This post follows one antibody as it is edited against a DUF1488 family protein from unclassified Caballeronia; the sequence shown may be one domain of it. All the structures are computed, and every statement about binding is a prediction read from a modelled interface, not a laboratory measurement.

Target: MELPINQPPLRLTKRGVEFSVMRNNQSIACVMKIEALQQFFWLEPSAADQRILRCFLDGRARIFAVAERKTPICSDNSILLTAKDFRRH

Starting design, an antibody Fv with heavy chain (H:) and light chain (L:): VH: QVQLQESGPGLVAPSQSLSITCTVSGFSHTSNADNWVRQPPGKGLEWLGMILSDGYEGYNSALKSRLSISKDNSKSQVFLKMNSLHTDDTARYYCAREEPPVIEYWGQGTTLTVSS VL: DIVLTQSPASLSASVGETVTITCRASGNVGNRFAWYQQKQGKSPQLLVYSADELADGVPSRFSGSGSGTQYSLKINSLQPEDFGSYYCQHFYDFPRTFGGGTKLEIK

The two are predicted to dock like this:
């Protein structure tokens, strides 16, 4: 039996949206700053928690791609995604 | 390269409805939204609204009771509808693609004249 | 709604001069702020995003600055191709809004 949701739960904290990526069978903790969601994913500044998490989920393909770029080879540290990580230049 | 082209009726009578189509070609490698902006003759730019690739919509507060934005992804088209037209709605209407954090690609615009 | 008050509404300058256009927001918009150039008869084109980042292909004589509620676009050593209209816009909240525009004319 396969569960409808296969991903770790997302958590919204004061640091931002907490999530994980898998690398070499290791779970690497990541935090997406709210400011990055506002700038690059159309999040309004007074959004309720459910809206914030929906915004993250709608943009997750790009967010995960950016997170994977920041964890290239041998990092055990948590990864912080900021607005800078989504800039074109 | 993303390209946008607007097409609309050109001339419409007051109290009628406007429908303008934006046809988008080219591929975006990032999340995006399509915006509608108008410019009355000799005047500035006015944001009308937007639709995200996932269907989320946002509208100009003063105009939202008269506006509707929709899209047909299979045809790569975005639609602007505006009801209850006034002569003040005479303007050049642009569609524009936002690739965050800003609007980067603009169509050439299409002129709407609202006149009896 | 956040209102952007752009000044001056028009300005005349000569080639070679330096000019500054300002935009005041009615609320804090941070770096969610851009400048556009519109030449006569053409669509707007992005000049500056994130308050101070130049778009691709924009000459370095353009610069943006500001934060919070006060923003400026500076054009050093004006060239003939710089005459036209300039608009600020914010991306902080919905609705997005534009400033009223500045028409830059050759003296």
């Amino acid at each position: 039996m396969e569960l409808p949701i296969n991903q770790p739960p997302l958590r919204l904290t004061k640091r931002g949206v907490e999530f994980s990526v898998m690398r070499n069978n290791q779970s690497i903790a990541c935090v997406m700053k709210i400011e990055a969601l506002q700038q690059f994913f159309w999040l309004e500044p007074s959004a309720a928690d459910q809206r914030i998490l929906r915004c993250f989920l709608d943009g997750r393909a790009r967010i995960f791609a950016v997170a994977e770029r920041k964890t290239p080879i041998c990092s055990d540290n948590s990864i912080l995604l900021t607005a800078k990580d989504f800039r074109r230049h | 390269q993303v390209q946008l082209q607007e097409s609309g009726p050109g001339l419409v009578a007051p109290s009628q409805s406007l429908s303008i189509t934006c046809t988008v070609s080219g591929f975006s490698h990032t999340s995006n939204a399509d915006n509608w902006v108008r410019q009355p003759p000799g005047k500035g730019l006015e944001w009308l609204g937007m639709i995200l690739s996932d269907g989320y919509e946002g509208y100009n507060s003063a105009l939202k009771s008269r506006l509707s934005i929709s899209k047909d992804n299979s045809k790569s088209q975005v639609f602007l509808k505006m009801n209850s037209l006034h002569t003040d709605d005479t303007a050049r209407y642009y569609c524009a693609r936002e690739e965050p954090p800003v609007i980067e690609y603009w169509g050439q615009g299409t002129t709407l004249t609202v006149s009896s | 709604d956040i209102v952007l008050t752009q000044s001056p509404a028009s300005l005349s300058a000569s080639v070679g001069e330096t000019v500054t256009i300002t935009c005041r927001a009615s609320g804090n918009v941070g770096n969610r702020f851009a400048w556009y150039q519109q030449k006569q008869g053409k669509s707007p084109q992005l000049l500056v995003y994130s308050a101070d980042e130049l778009a691709d292909g924009v000459p370095s004589r353009f610069s943006g600055s500001g934060s919070g509620t006060q923003y400026s676009l500076k054009i050093n050593s004006l060239q003939p191709e710089d005459f036209g209209s300039y608009y600020c816009q914010h991306f902080y909240d919905f609705p997005r809004t534009f400033g009223g525009g500045t028409k830059l004319e050759i003296k």

Residues are numbered sequentially along each chain as shown, not by an antibody scheme. Binder residues always carry H: or L:, and target residues are named as the target's.

The starting design sits over an exposed aromatic patch. The target's Trp42 is the hub: H:Ala33, H:Met50, H:Leu52, H:Glu98, H:Pro100 and L:Phe94 all rest against it, and H:Pro100 and H:Pro101 also cover the target's Phe40. Around this patch lie charged and polar groups. H:Glu104 forms a salt bridge with the target's Arg88, L:Asn31 and L:Arg32 hydrogen-bond around the target's Gln38 and Gln39, and H:Asp54 lies near the target's Asp58, a residue of like charge. Each trial below edits the working design, meaning the best design so far.

Trial 1: L:R32Y + L:Y92D

What happens when CDR-L1 swaps an arginine for an aromatic ring, while CDR-L3 swaps an aromatic ring for an acid?

Prediction: this pair is predicted to bind worse, so the working design stays as it was. L:Arg32 had hydrogen-bonded to the backbone of the target's Gln38 and Gln39, and L:Tyr92 had rested on the target's Pro45. The model settles on no reliable placement for either replacement. One likely factor is that a small charged aspartate covers a proline less well than a tyrosine ring does, but the trial cannot separate the two substitutions.

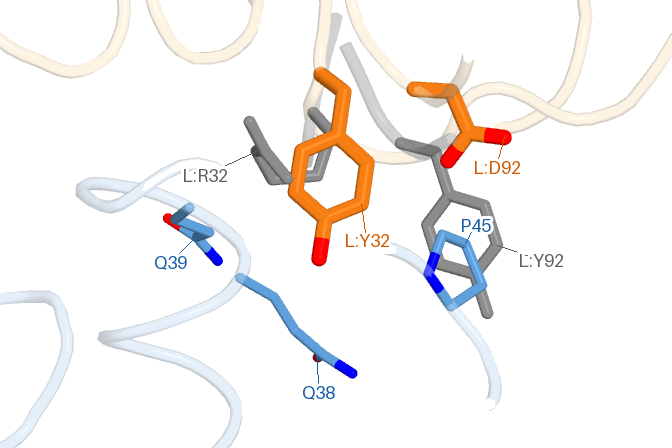
Close-up of L:R32Y + L:Y92D near the target's Gln38, Gln39 and Pro45, with the old side chains gray, the new ones orange and the target's residues blue. Each close-up shows one of several predicted models, with close polar atoms joined by dashes; the description keeps to bonds found in a majority of the models.

Trial 2: L:E53T + L:L54Q

Does it matter if two neighbours in CDR-L2 become threonine and glutamine?

Prediction: predicted affinity is about the same, and the substitutions are not carried forward. Neither L:Glu53 nor L:Leu54 holds a lasting contact with the target, and neither do their replacements. With nothing gained or lost at the interface, a flat result is unsurprising.

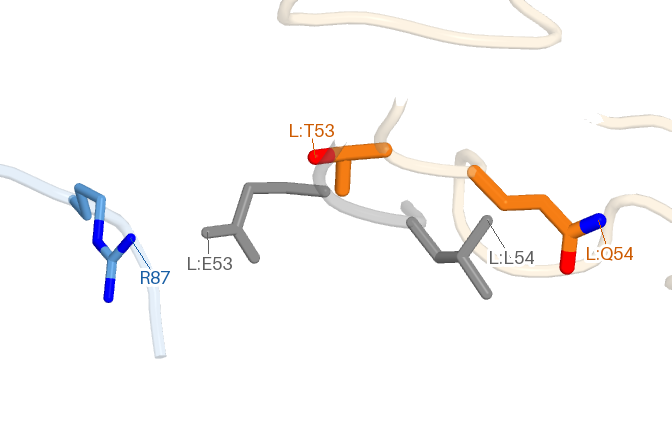
Close-up of L:E53T + L:L54Q, with the target's Arg87 drawn.

Trial 3: H:M50F + L:R96I

Can a bulkier ring in CDR-H2 and a greasy side chain in CDR-L3 improve the fit?

Prediction: the edited design is predicted to bind worse, and the working design is kept. H:Met50 had lain against the target's Trp42, with L:Arg96 only loosely nearby. Neither new side chain is placed with confidence, so the contacts do not explain the drop. Perhaps the larger phenylalanine is hard to fit where methionine sat.

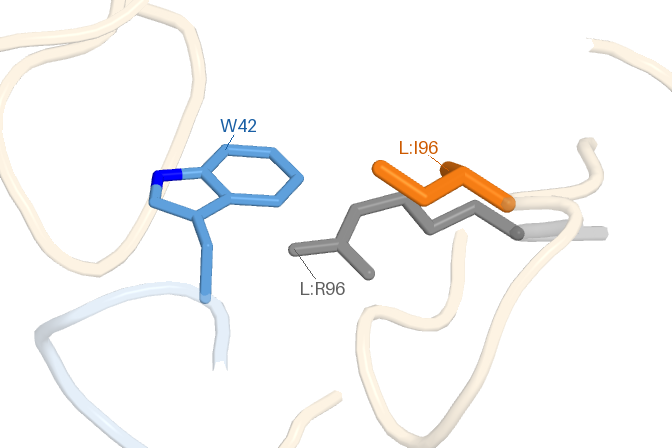
Close-up of L:R96I beside the target's Trp42.

Trial 4: H:G58A + H:P100S

What if CDR-H2 gains a methyl group at position 58, and CDR-H3 gives up a proline for a small polar serine?

Prediction: this version is predicted to bind much better, and both substitutions enter the working design. Position 58 has no lasting target contact before or after. H:Pro100 had covered the target's Phe40 and Trp42, whereas H:Ser100 only comes near Trp42 and Arg88. H:Ser31 and H:Met50 also leave Trp42. In exchange, H:Ser31 moves against the target's Asp58, H:Ser53 hydrogen-bonds to Asp58, and H:Asp54 forms a salt bridge with the target's Arg54. The new pairing of opposite charges may contribute, though the gain cannot be assigned to either substitution.

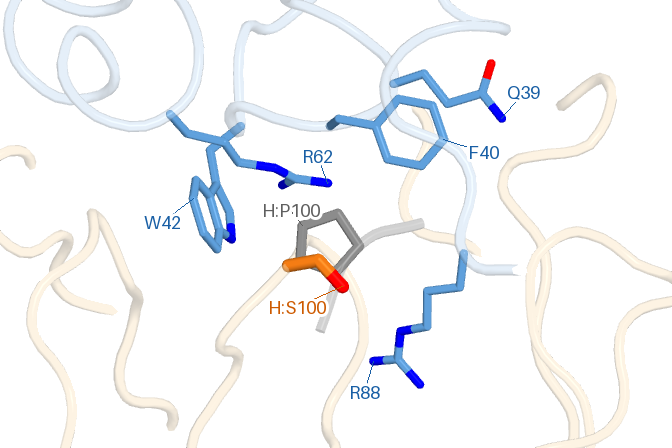
Close-up of H:P100S among the target's Gln39, Phe40, Trp42, Arg62 and Arg88.

Trial 5: H:N32Y + H:V102P

How does the design respond to an aromatic ring in CDR-H1 and a proline in CDR-H3?

Prediction: predicted affinity is higher, and both substitutions are carried forward. The direct contacts say little: position 32 stays at the edge of the target's Trp42, and H:Pro102 loses the faint contact that valine had with Arg88. Nearby, the backbones of H:Glu99 and H:Ser100 gain hydrogen bonds to the target's Arg62 and Arg88, while H:Ser31 leaves Asp58 and H:Pro101 leaves Gln39. Proline restricts a loop's backbone, which might steady CDR-H3, but no variant tests that alone.

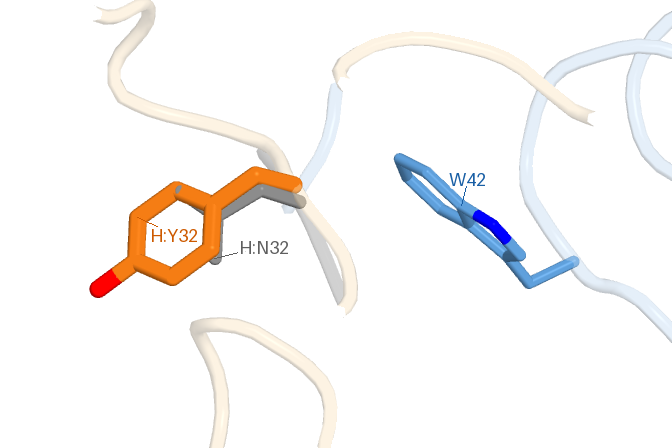
Close-up of H:N32Y near the target's Trp42.

Trial 6: H:P101A + L:F91Y

Is there a cost to trimming a CDR-H3 proline to alanine while adding a hydroxyl to a CDR-L3 ring?

Prediction: the pair comes out level with the working design, which remains in place. H:Pro101 had rested on the target's Phe40 and Trp42; H:Ala101 only skirts Arg88. L:Tyr91, like the phenylalanine before it, stays just within reach of Gln39. Hydrogen bonds from H:Ser100 and L:Asn31 disappear, but L:Asp52 and L:Asp56 gain salt bridges with the target's Arg87 and Arg88. Those new charge pairs may offset the lost coverage.

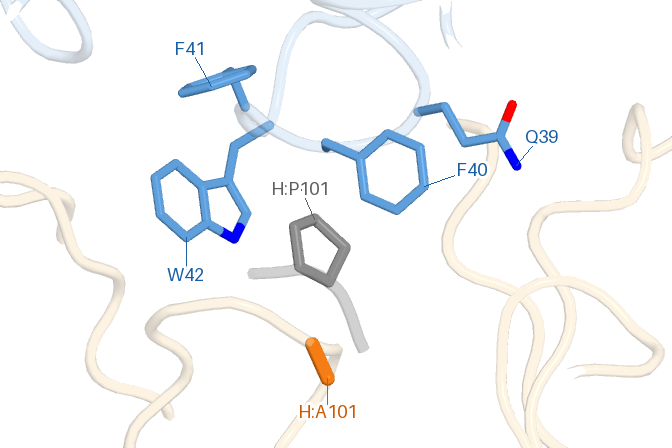
Close-up of H:P101A beside the target's Gln39, Phe40, Phe41 and Trp42.

Trial 7: H:E104Q + L:F94S

Can CDR-H3 lose a negative charge, and CDR-L3 an aromatic ring, without harm?

Prediction: the result is predicted to bind worse, so neither substitution is kept. H:Glu104 had formed a salt bridge with the target's Arg88; H:Gln104 still lies against that arginine but carries no charge. L:Phe94 had covered the target's Glu44, and L:Ser94 no longer reaches the target. Loss of charge pairing and loss of ring surface are both plausible causes, and the trial does not say which weighs more.

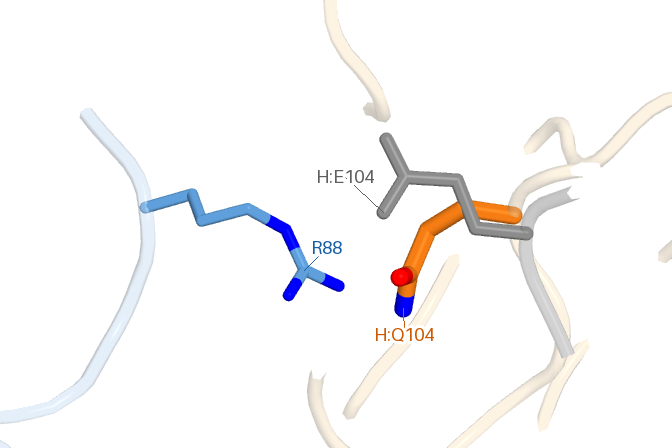
Close-up of H:E104Q at the target's Arg88.

Trial 8: H:D54Y + L:D93E

What follows when a CDR-H2 aspartate becomes tyrosine and a CDR-L3 aspartate grows by one carbon?

Prediction: predicted affinity is lower, and the working design is unchanged. L:Glu93 keeps the contact with the target's Pro45 that L:Asp93 had. H:Tyr54 still lies against the target's Asp58, but the salt bridge with the target's Arg54 is gone, as are the backbone hydrogen bonds from position 54. H:Ser31 and H:Ser53 also lose their hydrogen bonds to Asp58. An uncharged tyrosine cannot replace aspartate's charge pairing, a likely part of the loss.

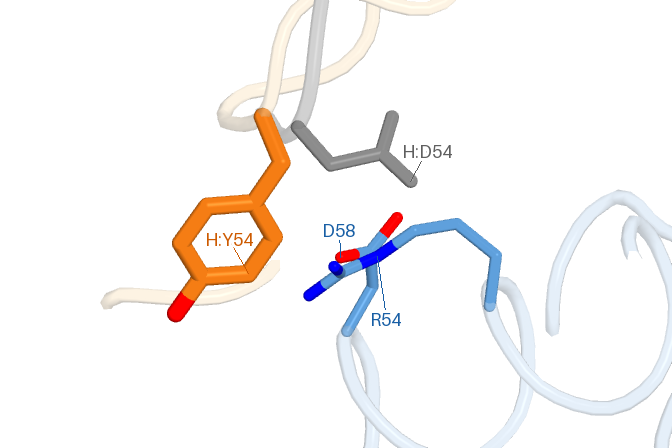
Close-up of H:D54Y near the target's Arg54 and Asp58.

Trial 9: H:Y56R + L:S50F

Would a positive charge in CDR-H2 and a large ring in CDR-L2 strengthen the grip?

Prediction: this combination is predicted to bind much worse, and it is dropped. H:Tyr56 had hydrogen-bonded to the target's Glu44 and lain against Arg51. H:Arg56 makes a salt bridge with Glu44 and a hydrogen bond to the backbone of Trp42, yet it also sits beside Arg51, a residue of like charge. L:Phe50 rests on Gln39 and Phe40 but gives up serine's hydrogen bond to Gln39. Repulsion between the two arginines may outweigh the new contacts, though L:S50F could share the blame.

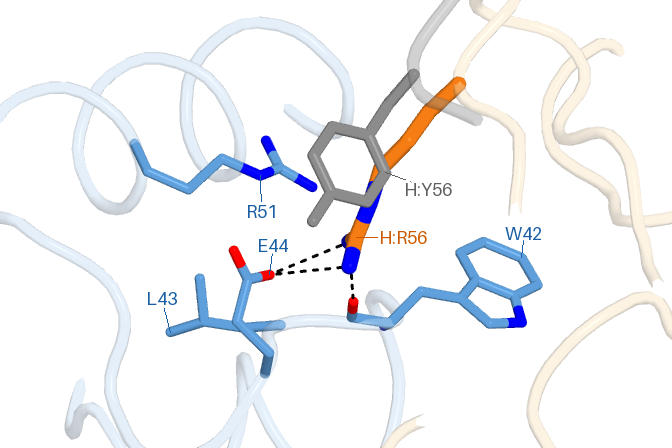
Close-up of H:Y56R among the target's Trp42, Leu43, Glu44 and Arg51.

Trial 10: H:Y32L + H:D54L

Can leucine stand in for both the CDR-H1 tyrosine and the CDR-H2 aspartate?

Prediction: it is predicted to bind worse, leaving the working design as before. H:Leu32 stays at the margin of the target's Trp42, much as tyrosine did. H:Leu54 touches the target's Asp58 but makes neither the salt bridge with Arg54 nor the backbone hydrogen bonds. A greasy side chain is a poor match for such a charged neighbourhood, which may explain part of the drop.

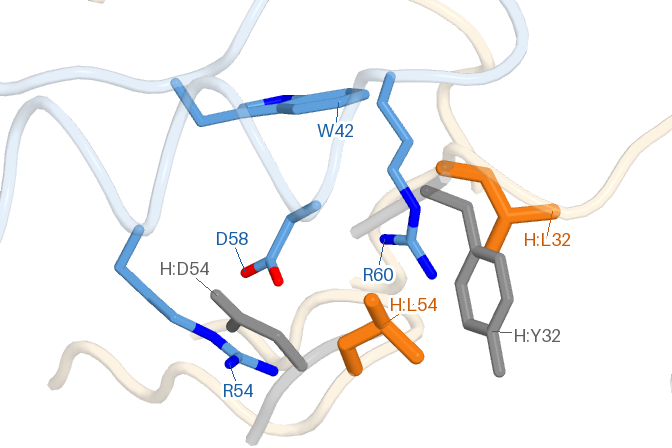
Close-up of H:Y32L + H:D54L near the target's Trp42, Arg54, Asp58 and Arg60.

Trial 11: H:E98S + L:F94Y

What does CDR-H3 lose or gain by giving up a glutamate while a CDR-L3 ring picks up a hydroxyl?

Prediction: the pair is predicted to bind better, and both substitutions join the working design. H:Glu98 had hydrogen-bonded to the target's Trp42, and H:Ser98 is merely close to it. L:Tyr94 keeps phenylalanine's contact with Glu44 and adds a side-chain hydrogen bond to the backbone of Trp42. Next door, H:Glu99 now forms a salt bridge with the target's Arg62. The tyrosine hydroxyl offers polar bonding that phenylalanine lacks, a reasonable contributor, but the credit remains shared.

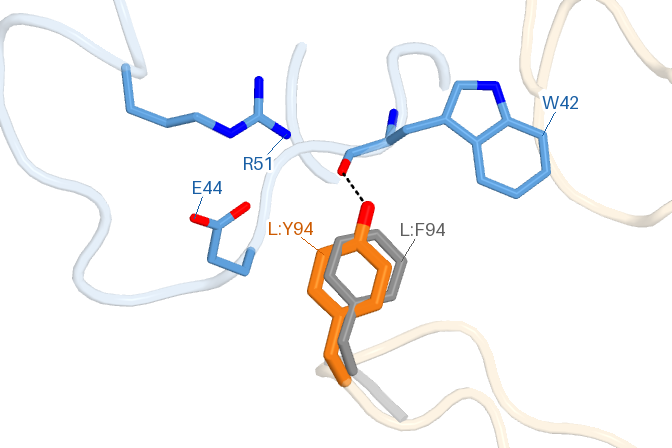
Close-up of L:F94Y beside the target's Trp42, Glu44 and Arg51.

Trial 12: H:S98P + L:Y49F

How much depends on a CDR-H3 serine and on the hydroxyl of a light-chain framework tyrosine?

Prediction: predicted affinity is lower, so the working design holds. H:Pro98 remains only near the target's Trp42, but neighbouring H:Glu99 loses its salt bridge with Arg62 and its backbone hydrogen bond to Trp42. L:Tyr49 had lain against the target's Arg88; L:Phe49 makes no lasting contact. The lost charge pair at H:Glu99 is a plausible reason, whichever substitution disturbed it.

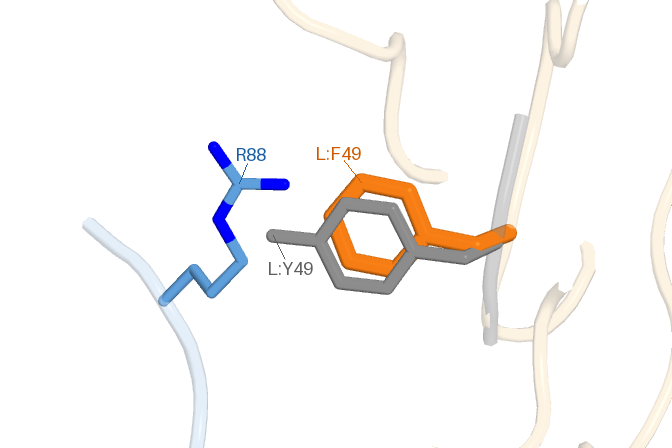
Close-up of L:Y49F near the target's Arg88.

Trial 13: H:Y32K + H:S53A

What if CDR-H1 trades its ring for a lysine and CDR-H2 trims a serine to alanine?

Prediction: this version is predicted to bind much worse and goes no further. H:Lys32 stays near the target's Trp42 but no longer near Asp58. H:Ser53 had hydrogen-bonded to Asp58, and H:Ala53 is only close by. H:Ser31 loses its hydrogen bond to Asp58 too. Alanine has no side-chain hydroxyl to bond with, which probably matters, but the size of the fall cannot be pinned on one position.

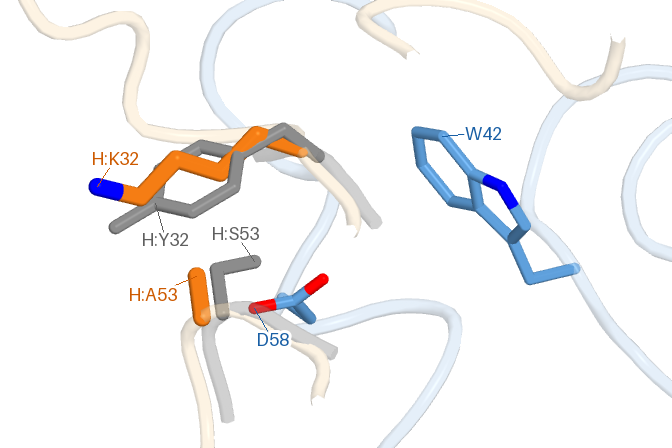
Close-up of H:Y32K + H:S53A near the target's Trp42 and Asp58.

Trial 14: H:S31N + L:E53T

Does a larger polar side chain in CDR-H1 help when CDR-L2 gives up an acid?

Prediction: predicted affinity is essentially unchanged, and the working design stands. H:Asn31 reaches further than serine, touching the target's Phe41, Asp58 and Gly59 and hydrogen-bonding to Asp58 and Arg62. Against that, H:Glu99 loses its salt bridge with Arg62, and L:Thr53 has a hydrogen bond to Arg87 where L:Glu53 had a salt bridge. The gains and losses may simply cancel.

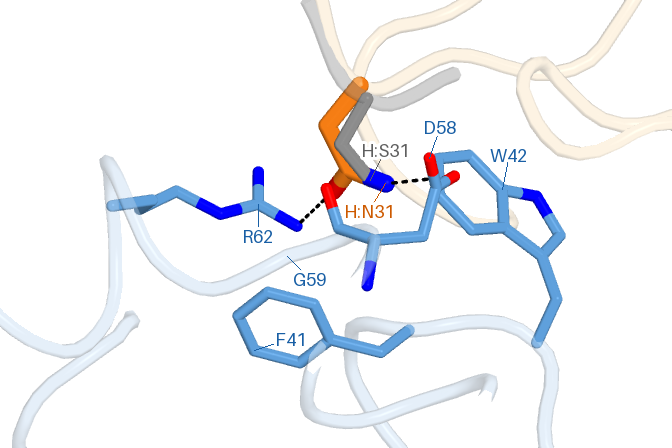
Close-up of H:S31N among the target's Phe41, Trp42, Asp58, Gly59 and Arg62.

Trial 15: H:D54Y + L:S50E

Could tyrosine in CDR-H2 work alongside a new acid in CDR-L2?

Prediction: the design is predicted to bind worse, and neither substitution is retained. The new contacts look useful: H:Tyr54 hydrogen-bonds to the target's Arg51, and L:Glu50 forms a salt bridge with Arg87. The costs are aspartate's backbone hydrogen bond to Asp58, H:Ser31's hydrogen bond to Asp58, and L:Ser50's to Gln39. Losing those polar contacts may outweigh the additions, although the contact list alone does not settle it.

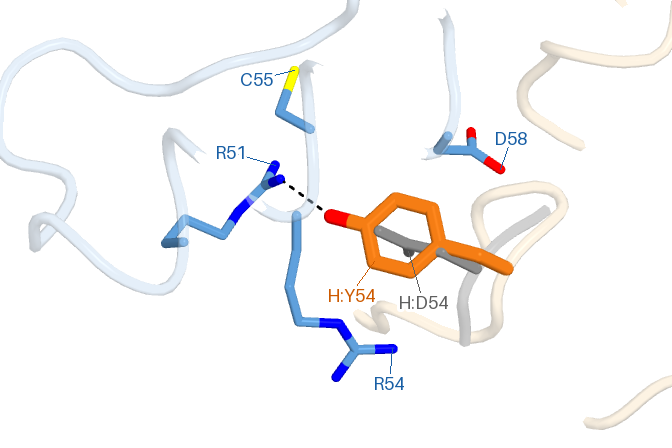
Close-up of H:D54Y near the target's Arg51, Arg54, Cys55 and Asp58.

Trial 16: L:V29I + L:D52S

Do a slightly larger CDR-L1 side chain and an uncharged CDR-L2 residue register at all?

Prediction: the model sees no real difference, and the working design is kept. Neither position has a lasting target contact before or after. H:Ser100 gains a hydrogen bond to the target's Arg88, without a visible benefit. Distance from the target is the simplest explanation.

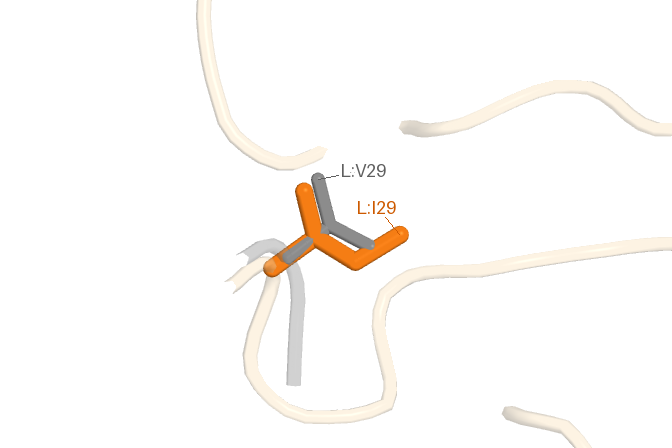
Close-up of L:V29I, with no target residue close enough to be drawn.

Trial 17: H:L52P + L:R96Y

Can proline replace a CDR-H2 leucine while a CDR-L3 arginine becomes an aromatic ring?

Prediction: predicted affinity is about the same, so the working design is not replaced. H:Leu52 had rested on the target's Trp42, and H:Pro52 only approaches it. L:Arg96 gives up a hydrogen bond to the backbone of Trp42, but L:Tyr96 lies against that residue instead. H:Asp54 also gains a salt bridge with Arg51. The new aromatic contact may make up for the lost leucine coverage.

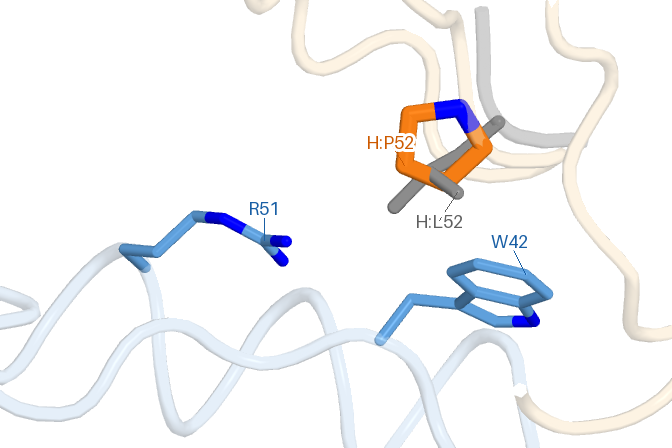
Close-up of H:L52P near the target's Trp42 and Arg51.

What this target wants from a binder

The best design is the one from trial 11. It carries H:N32Y, H:G58A, H:E98S, H:P100S, H:V102P and L:F94Y, and is predicted to bind much better than the starting design.

Final design: VH: QVQLQESGPGLVAPSQSLSITCTVSGFSHTSYADNWVRQPPGKGLEWLGMILSDGYEAYNSALKSRLSISKDNSKSQVFLKMNSLHTDDTARYYCARSESPPIEYWGQGTTLTVSS VL: DIVLTQSPASLSASVGETVTITCRASGNVGNRFAWYQQKQGKSPQLLVYSADELADGVPSRFSGSGSGTQYSLKINSLQPEDFGSYYCQHFYDYPRTFGGGTKLEIK

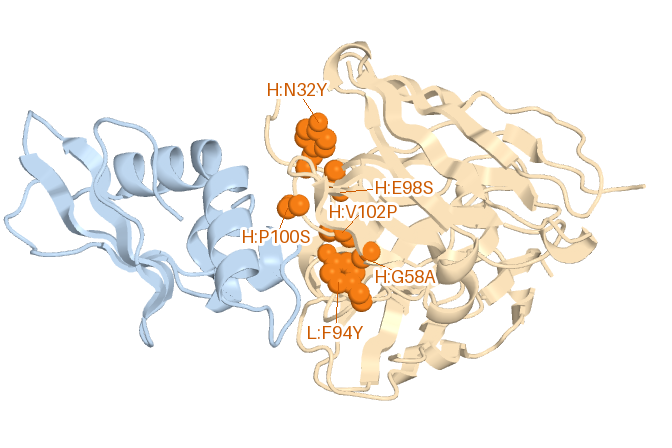
The whole final complex, with the target pale blue, the binder pale orange and the side chains that differ from the start shown as orange spheres.

The predictions favor a binder that covers the target's Trp42 and Phe40 and surrounds them with well-placed polar and charged groups. In the final model H:Ala33, H:Met50, H:Leu52, H:Pro101 and L:Phe91 lie against Trp42. Exact side chains matter less at some of these positions: H:P101A and H:L52P each came out level in their pairs.

Around the patch, charge needs care. Acids suit the target's arginines, as with H:Glu104 at Arg88 and H:Glu99 at Arg62. H:Asp54 looks worth keeping despite its acidic neighbour Asp58, since tyrosine, tried twice, and leucine all fell in worse pairs. H:Ser53 favors a small hydroxyl side chain. H:Tyr56 seems better left uncharged, because arginine there sat beside the target's Arg51 in a much worse design.

On the light chain, position 94 favors an aromatic ring, with tyrosine in the best design and serine in a worse one. L:Ser50 is best left small and polar, and L:Tyr49 left as tyrosine. CDR-L2 positions 52 to 54 appear tolerant.

Most of these lessons come from paired substitutions, so they are leanings rather than rules. What to avoid is clearer: placing like charge beside the arginines, or trading a polar contact for a new one on the assumption that more contacts mean tighter predicted binding.